Designing a minibinder against a Capnocytophaga DUF4251 domain-containing protein

Target sequence: MKKNILKLFLLLTFTAIISQKIHSQEIDVVNRSGSLIVLPTFNNIMLAFTDENFVYNIMSKYNYSQKEGFLVARSDDYYAIKTSSNKLLFRCLPIDKVFFALALKDYQRYVSPSPEEYEGEDGVTYVFERKTNGMILSITLIINKLGGDIFVTINKDI

Starting design, an 89-residue minibinder: DDDDERVTLRLLLKIEIRRGGKVVPLERVLYIKVPRSLLKDDDKLRAFVEDNVEFYLEGRLDDDGDEIDVDVDVKYDEVRKRFRRRFRR

Predicted complex (target, then binder):
């Protein structure tokens, strides 16, 4: 599939999920002690997969730097993003409770109201999944004592 | 159909990070969903699991020259499978 056609298909898929024709082109951020941190909102997930300027905007507007394949915020706490054509990872260390509360609320609204929940000694994992337009969107939200990960994949329905 | 059913795999990642001659062991659990039919094709399952694990773990390398050896124990219900993989920067 050509790159332009894939991007359009993904945009249509996310638009169907959001249930609106118009979505924000603005990256959702929060100020953390003078540093602008990219939030793991559903809109930002959509932008990461559909906006060819996502990486450029994060680096140029919010001063993220590229380290070891991650986009890393210039902040005291560790906030990082890794992107590819079909995968996305948000990572924070230590855990940012507001960060993850926003994520949980968004993902319950847009992906699955009843995610699978797995509790272990080290923390909790939530698994969200939704099929739309022949694509499968999966989000694994991992909360540990030390920090958290949000691992997002979008794949053709196999 | 049972083969089209999506199922959640529990991946126990036994990780060794090789950093300047030292080995740092750690364990992580990652859950991913797959179609049940993938469980019947070990080569495709391994490729899918390794692709996801590589992406997930790559950012745990802090320095150039770090290597990660990962032993992946895949569990779904009573079915268990094990893969080993090395990643490096």
């Amino acid at each position: 599939m050509k790159k332009n056609i894939l991007k359009l298909f993904l945009l249509l898929t996310f638009t169907a999920i959001i249930s609106q024709k118009i979505h924000s082109q603005e990256i959702d951020v929060v100020n953390r002690s003078g540093s602008l941190i990219v939030l793991p909102t559903f809109n930002n997930i959509m932008l990461a997969f559909t906006d060819e300027n996502f990486v450029y905007n994060i680096m140029s507007k919010y001063n993220y730097s590229q380290k070891e394949g991650f986009l890393v915020a210039r902040s005291d706490d560790y906030y990082a993003i890794k992107t590819s054509s079909n995968k996305l990872l948000f990572r924070c260390l230590p855990i940012d409770k507001v960060f993850f509360a926003l994520a949980l609320k968004d993902y319950q609204r847009y992906v699955s109201p009843s995610p699978e929940e797995y509790e272990g000694e080290d923390g909790v994992t939530y698994v969200f999944e939704r099929k739309t337009n022949g694509m499968i969107l999966s989000i694994t939200l991992i909360i540990n004592k030390l920090g958290g990960d949000i691992f997002v994949t979008i794949n053709k329905d196999i | 159909d049972d083969d089209d059913e999506r199922v959640t795999l529990r991946l126990l990642l036994k990780i060794e990070i090789r950093r300047g001659g030292k080995v740092v062991p750690l364990e992580r659990v990652l859950y991913i969903k797959v179609p049940r039919s993938l469980l019947k094709d070990d080569d495709k399952l391994r490729a899918f699991v390794e692709d996801n694990v590589e992406f997930y773990l790559e950012g745990r390398l802090d320095d150039d020259g770090d290597e990660i050896d990962v032993d992946v124990d895949v569990k779904y219900d009573e079915v268990r499978k094990r893969f080993r993989r090395r990643f490096r920067r």

The site lay mainly on the target's strands, where hydrophobic residues such as Leu89, Ile142 and Phe151 sat among charged ones, including Lys82, Lys87, Arg91, Glu116, Glu129 and Asp149. The binder met it with its first two strands and second helix. All structures and binding outcomes here were predicted by modeling, not measured. Each round mutated the running best, initially the starting design.

1. The first round combined Lys33Asp and Arg89Lys. Lys33, on the binder's second strand, had formed salt bridges with target Glu116 and Glu129 and lain against Val127; Arg89, in a loop, had no lasting contact. With these mutations introduced, predicted affinity fell sharply. No reliable pose emerged, probably because aspartate put a negative charge beside the glutamates.

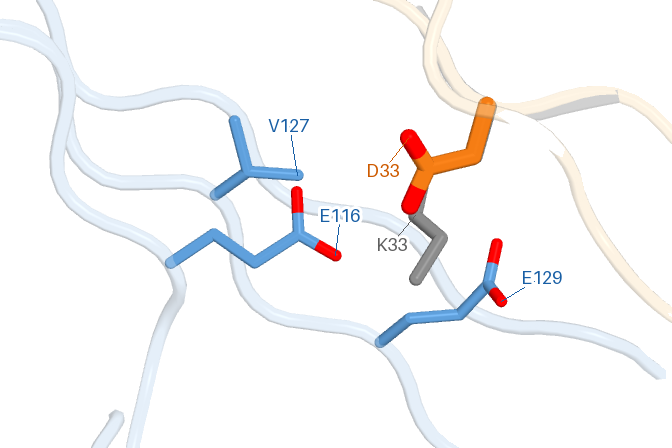
Lys33Asp laid onto the earlier design's pose near target Glu116, Val127 and Glu129, with the old side chain gray, the new one orange and target residues blue. Here and below, any dashes link polar atoms that lie close in one sampled model; a bond that most other predictions lack is treated as absent in the text.

2. Phe55Leu changed a residue of the second helix that had packed against target Lys82, Thr83, Lys87, Leu88 and Phe151, with a backbone hydrogen bond to Lys82. The predicted affinity trailed that of the running best by far. The complex could not be modeled confidently, suggesting that leucine, though hydrophobic, could not replace a broad, flat ring.

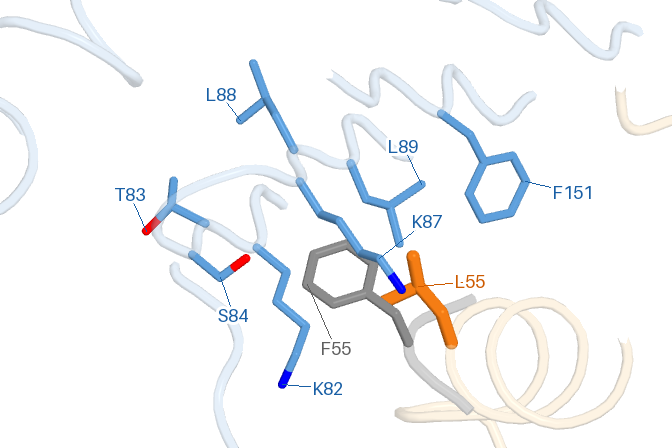
Phe55Leu with target Lys82, Lys87, Leu88 and Phe151.

3. Phe55Val put a small, branched side chain where the ring had rested between target Lys82, Lys87 and Phe151. The variant behaved in the model as a severely compromised binder. It had no dependable pose; valine probably reached too little of this surface, and it also suits helices poorly.

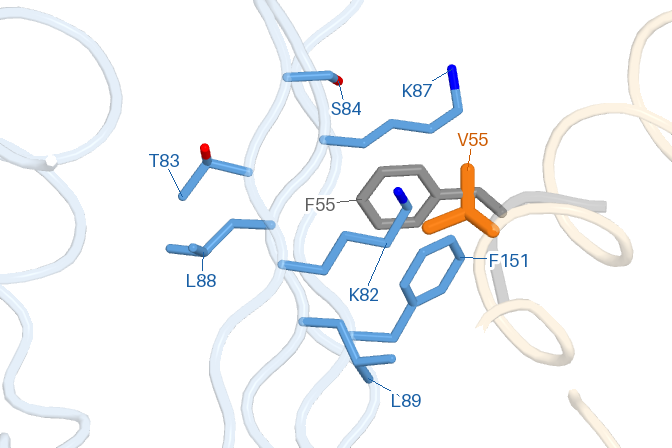
Phe55Val with target Lys82, Lys87, Leu88 and Phe151.

4. Tyr56Arg altered the next helix position. Tyrosine had packed against target Leu89, Ile142 and Asp149, hydrogen-bonded to Asp149 and made a backbone hydrogen bond with Arg91. The mutation left the binder's predicted hold much looser. Arginine touched only Phe151, and its charge was probably ill suited to a partly hydrophobic patch beside Arg91.

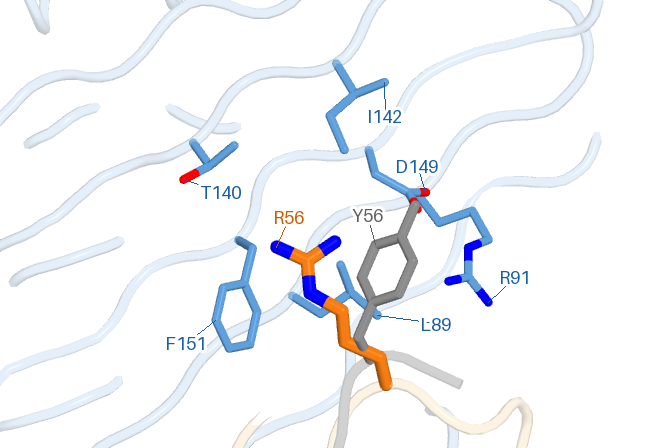
Tyr56Arg with target Leu89, Arg91, Ile142, Asp149 and Phe151.

5. Asn52Glu came with Gly59Ser. In the binder's helix, Asn52 had rested on target Phe151, while Gly59, in the following loop, had grazed Phe70. The variant was predicted to bind far worse. Glu52 kept Phe151 and added a salt bridge to target Lys87, while Ser59 gained packing on Leu89 and a backbone hydrogen bond to Arg91. These gains did not explain the loss.

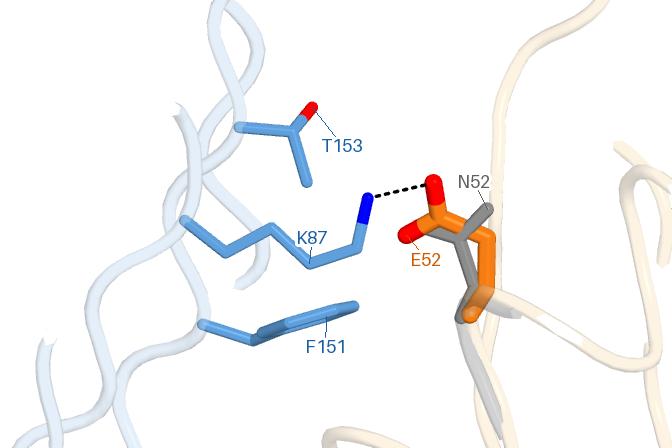
Asn52Glu with target Lys87, Phe151 and Thr153.

6. Lys33Val and Phe55Gln replaced both the lysine paired with target Glu116 and Glu129 and the ring lying against Phe151. On this prediction, the pair would make binding much weaker. No trustworthy pose was found. Losing either the salt bridges or the aromatic packing might have been enough.

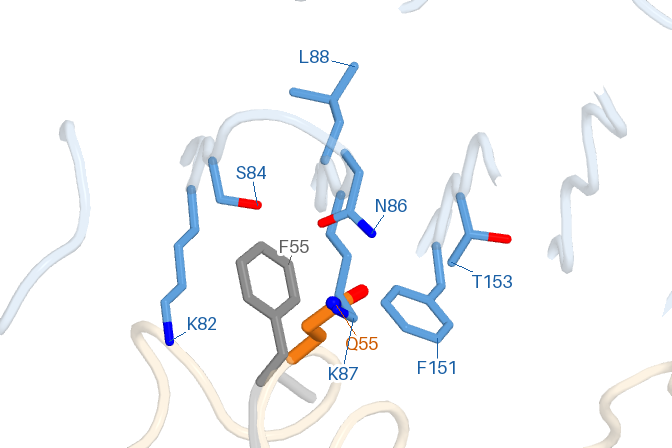
Phe55Gln laid onto the earlier design's pose near target Lys82, Lys87, Leu88 and Phe151.

7. Phe55Asp placed an acid where the ring had touched target Lys82, Lys87 and Phe151. With it introduced, predicted affinity dropped steeply. The binder again lacked a convincing placement. The nearby lysines apparently offered packing surface through their hydrocarbon stems, which an opposite charge could not exploit in place of a ring.

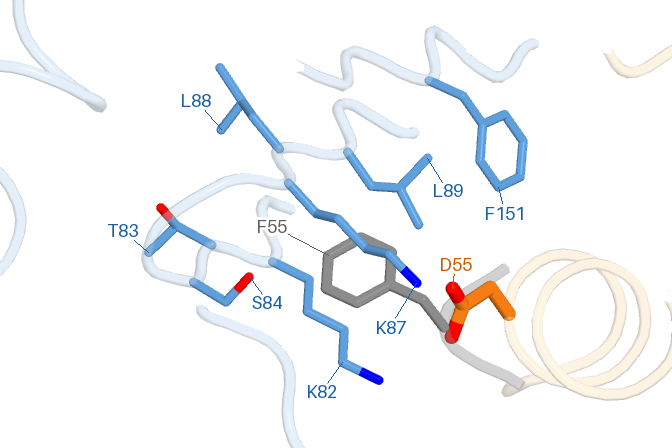
Phe55Asp with target Lys82, Lys87, Leu88 and Phe151.

8. Tyr56Leu exchanged the ring that had reached target Leu89, Ile142 and Asp149 for an aliphatic group. The computed affinity plainly trailed that of the running best. Leucine packed against Leu89 and Phe151 but lost Ile142 and the hydrogen bonds to Asp149 and Arg91. Retaining some hydrophobic packing may explain why it fared less badly than arginine.

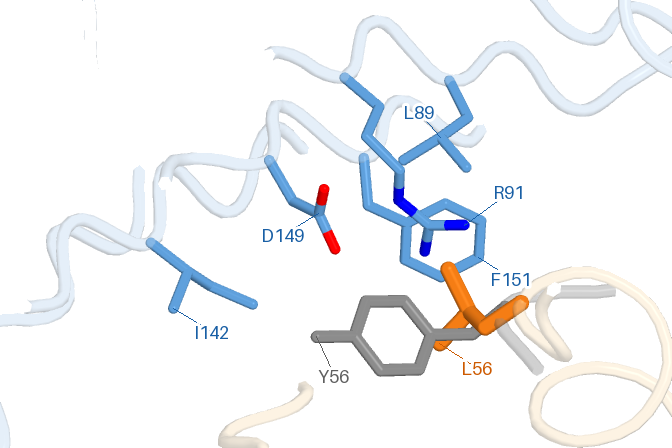
Tyr56Leu with target Leu89, Arg91, Ile142, Asp149 and Phe151.

9. Phe55Tyr and Gly59Lys added a hydroxyl to the ring beside target Lys82 and Lys87, and a long side chain where glycine had brushed Phe70. The variant behaved in the model as a compromised binder. Tyr55 kept most of the packing, traded Thr83 for Ser84 and hydrogen-bonded to the backbone of Lys82 and Lys87; Lys59 found no stable partner. Either mutation could have carried the cost.

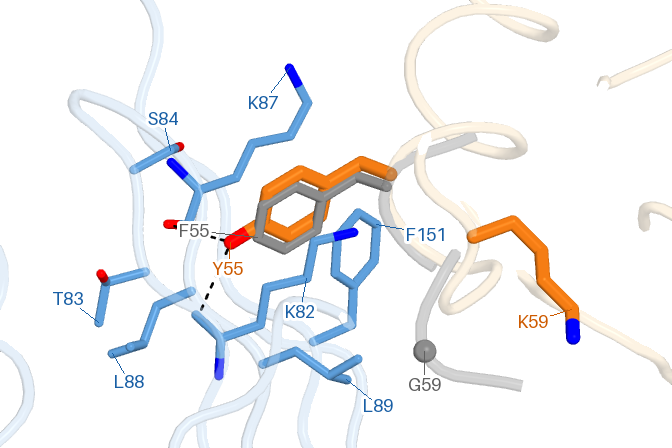
Phe55Tyr and Gly59Lys, with target Lys82, Ser84, Lys87 and Phe151.

10. Phe55Tyr was next paired with Arg89Lys. The original ring had contacted target Thr83 and Leu88 among its neighbors, while binder Arg89 had no steady partner. The pair left the predicted hold looser. Tyr55 again bonded to the backbone of Lys82 and Lys87 but lost Thr83 and Leu88, and binder Lys89 stayed unengaged. As the mutation shared with round 9, tyrosine was the likelier cause, perhaps because its hydroxyl shifted the ring.

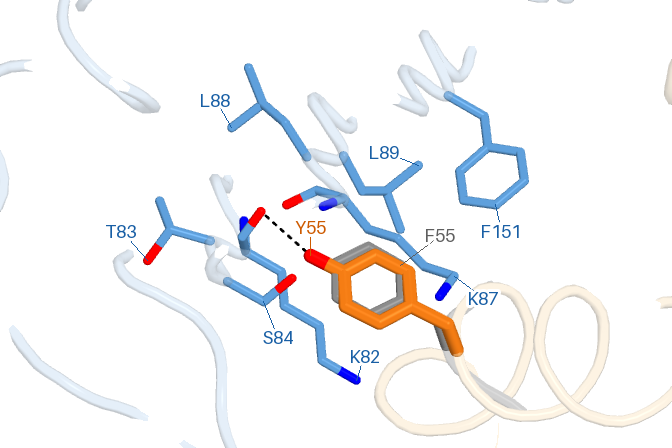
Phe55Tyr with target Lys82, Thr83, Lys87, Leu88 and Phe151.

11. Lys33Arg and Tyr56Trp changed the partner of target Glu116 and Glu129 and the ring over Leu89 and Ile142. The variant was predicted to bind better and became the running best. Arg33 kept the salt bridges and packing. Trp56 kept Leu89, Ile142 and the hydrogen bonds, though it no longer packed against Asp149. Both preserved the existing chemistry with larger groups, which may have fitted better, but neither was tested alone.

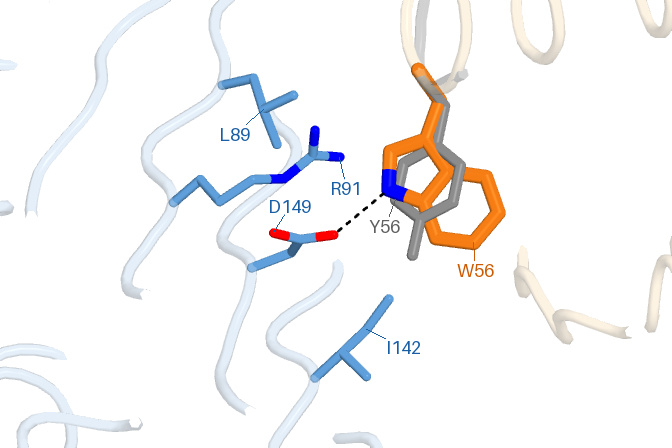
Tyr56Trp with target Leu89, Arg91, Ile142 and Asp149.

12. Arg6Met was combined with Phe55Asp. Arg6, on the binder's first strand, had formed a salt bridge with target Glu129 and packed against Ile136; Phe55 had still lain against Phe151. On this prediction, the pair would make binding far weaker. No credible pose remained. Phe55Asp alone had done the same in round 7, so little could be learned about methionine.

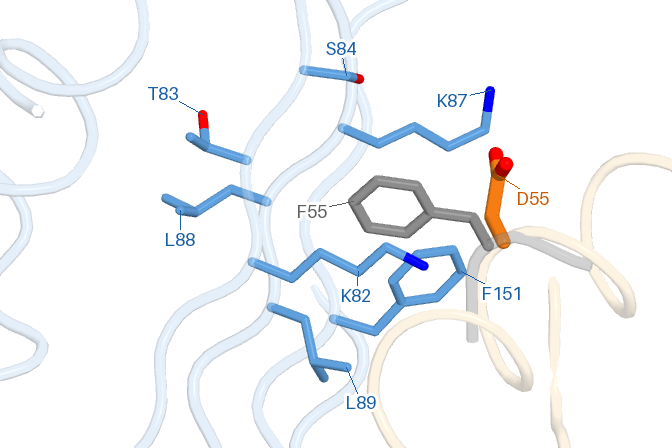
Phe55Asp laid onto the earlier design's pose near target Lys82, Lys87, Leu88 and Phe151.

13. Asp2Asn, Asp4Asn, Trp56Tyr and Glu58Gly came together. The binder's loop aspartates had no lasting contacts, Trp56 had covered target Leu89 and Ile142, and Glu58, just past the helix, had skimmed Lys82. With these introduced, predicted affinity rose, and all were carried forward alongside Arg33. Gly58 made a backbone hydrogen bond with Lys82, and Tyr56 regained packing on Asp149. Asn4 brushed target Ile158, while Asn2 stayed free. Glycine's flexibility or the reduced negative charge may have helped, but the effects could not be separated.

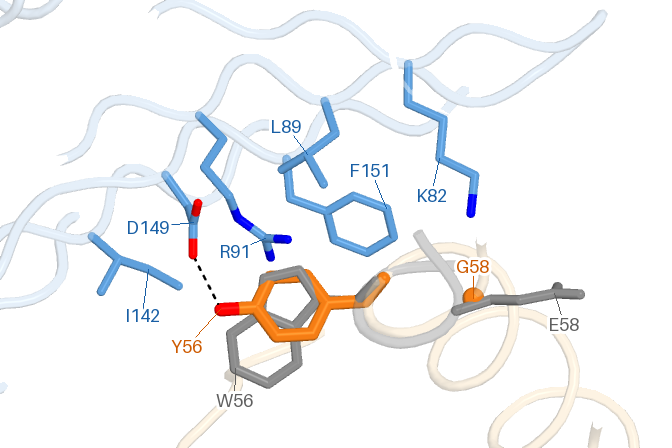
Trp56Tyr and Glu58Gly, with target Lys82, Leu89, Arg91, Ile142 and Asp149.

14. This round combined Tyr31Phe, Gly58Arg, Gly59Ala and Leu61Phe. Tyr31, on the second strand, had packed against target Tyr118 and Thr125, with a backbone hydrogen bond to Thr140. In the loop, Gly58 had bonded to Lys82, Gly59 had grazed Glu68, Gly69 and Lys82, and Leu61 had no steady partner. The predicted affinity fell far short of the running best. Phe31 kept its contacts and Phe61 made none. Ala59 gained packing on Lys82 and Leu89 and a backbone bond to Arg91, and binder Arg60 paired with Asp149. However, positions 55, 56 and 58 lost their backbone hydrogen bonds, and binder Leu30 left Phe151. Replacing the glycines may have distorted the loop and unseated the helix.

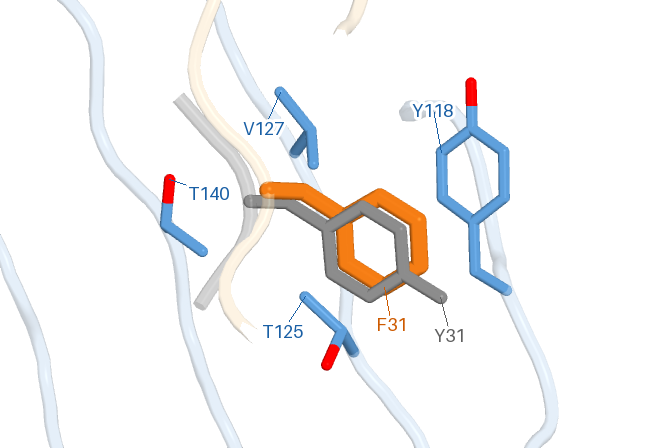
Tyr31Phe with target Tyr118, Thr125, Val127 and Thr140.

15. Arg85Phe changed a residue on the binder's fourth strand that had no persistent target contact. The variant behaved in the model as an improved binder and was kept. Phe85 had no steady contact either, so the interface did not explain the gain; an effect on the binder's own fold was possible.

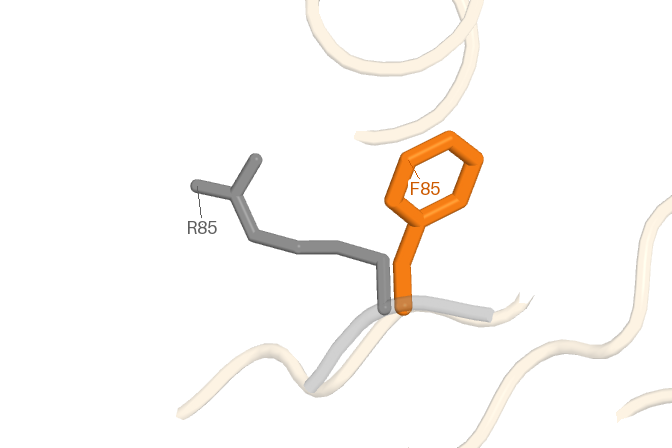
Arg85Phe, with no target residue close enough to be drawn.

The overall best came from round 15 and carried Asp2Asn, Asp4Asn, Lys33Arg, Glu58Gly and Arg85Phe. It was predicted to bind far better than the starting design, with a confidently modeled interface.

Final sequence: DNDNERVTLRLLLKIEIRRGGKVVPLERVLYIRVPRSLLKDDDKLRAFVEDNVEFYLGGRLDDDGDEIDVDVDVKYDEVRKRFRFRFRR

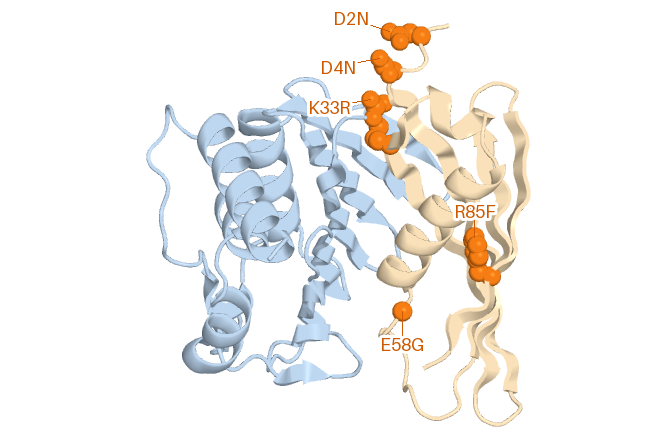
The final complex, with the target pale blue, the binder pale orange and side chains that differ from the start as orange spheres.

For this target, the predictions favored aromatic residues on the binder's second helix: phenylalanine at 55, against target Lys82, Lys87 and Phe151, and tyrosine or tryptophan at 56, covering Leu89 and Ile142 while hydrogen-bonding to Asp149. They favored a positive residue at 33, arginine in the best design, facing Glu116 and Glu129. Binder Arg6, Thr8, Leu30, Tyr31, Asp51 and Asn52 supplied further salt bridges, hydrogen bonds and packing, though none was tested alone. Glycines at 58 and 59 appeared to suit the loop, and every variant replacing Gly59 fared worse, always alongside other mutations. The predictions argued against aliphatic or polar replacements at 55, probably tyrosine there too, leucine or arginine at 56, and loss of the positive charge at 33.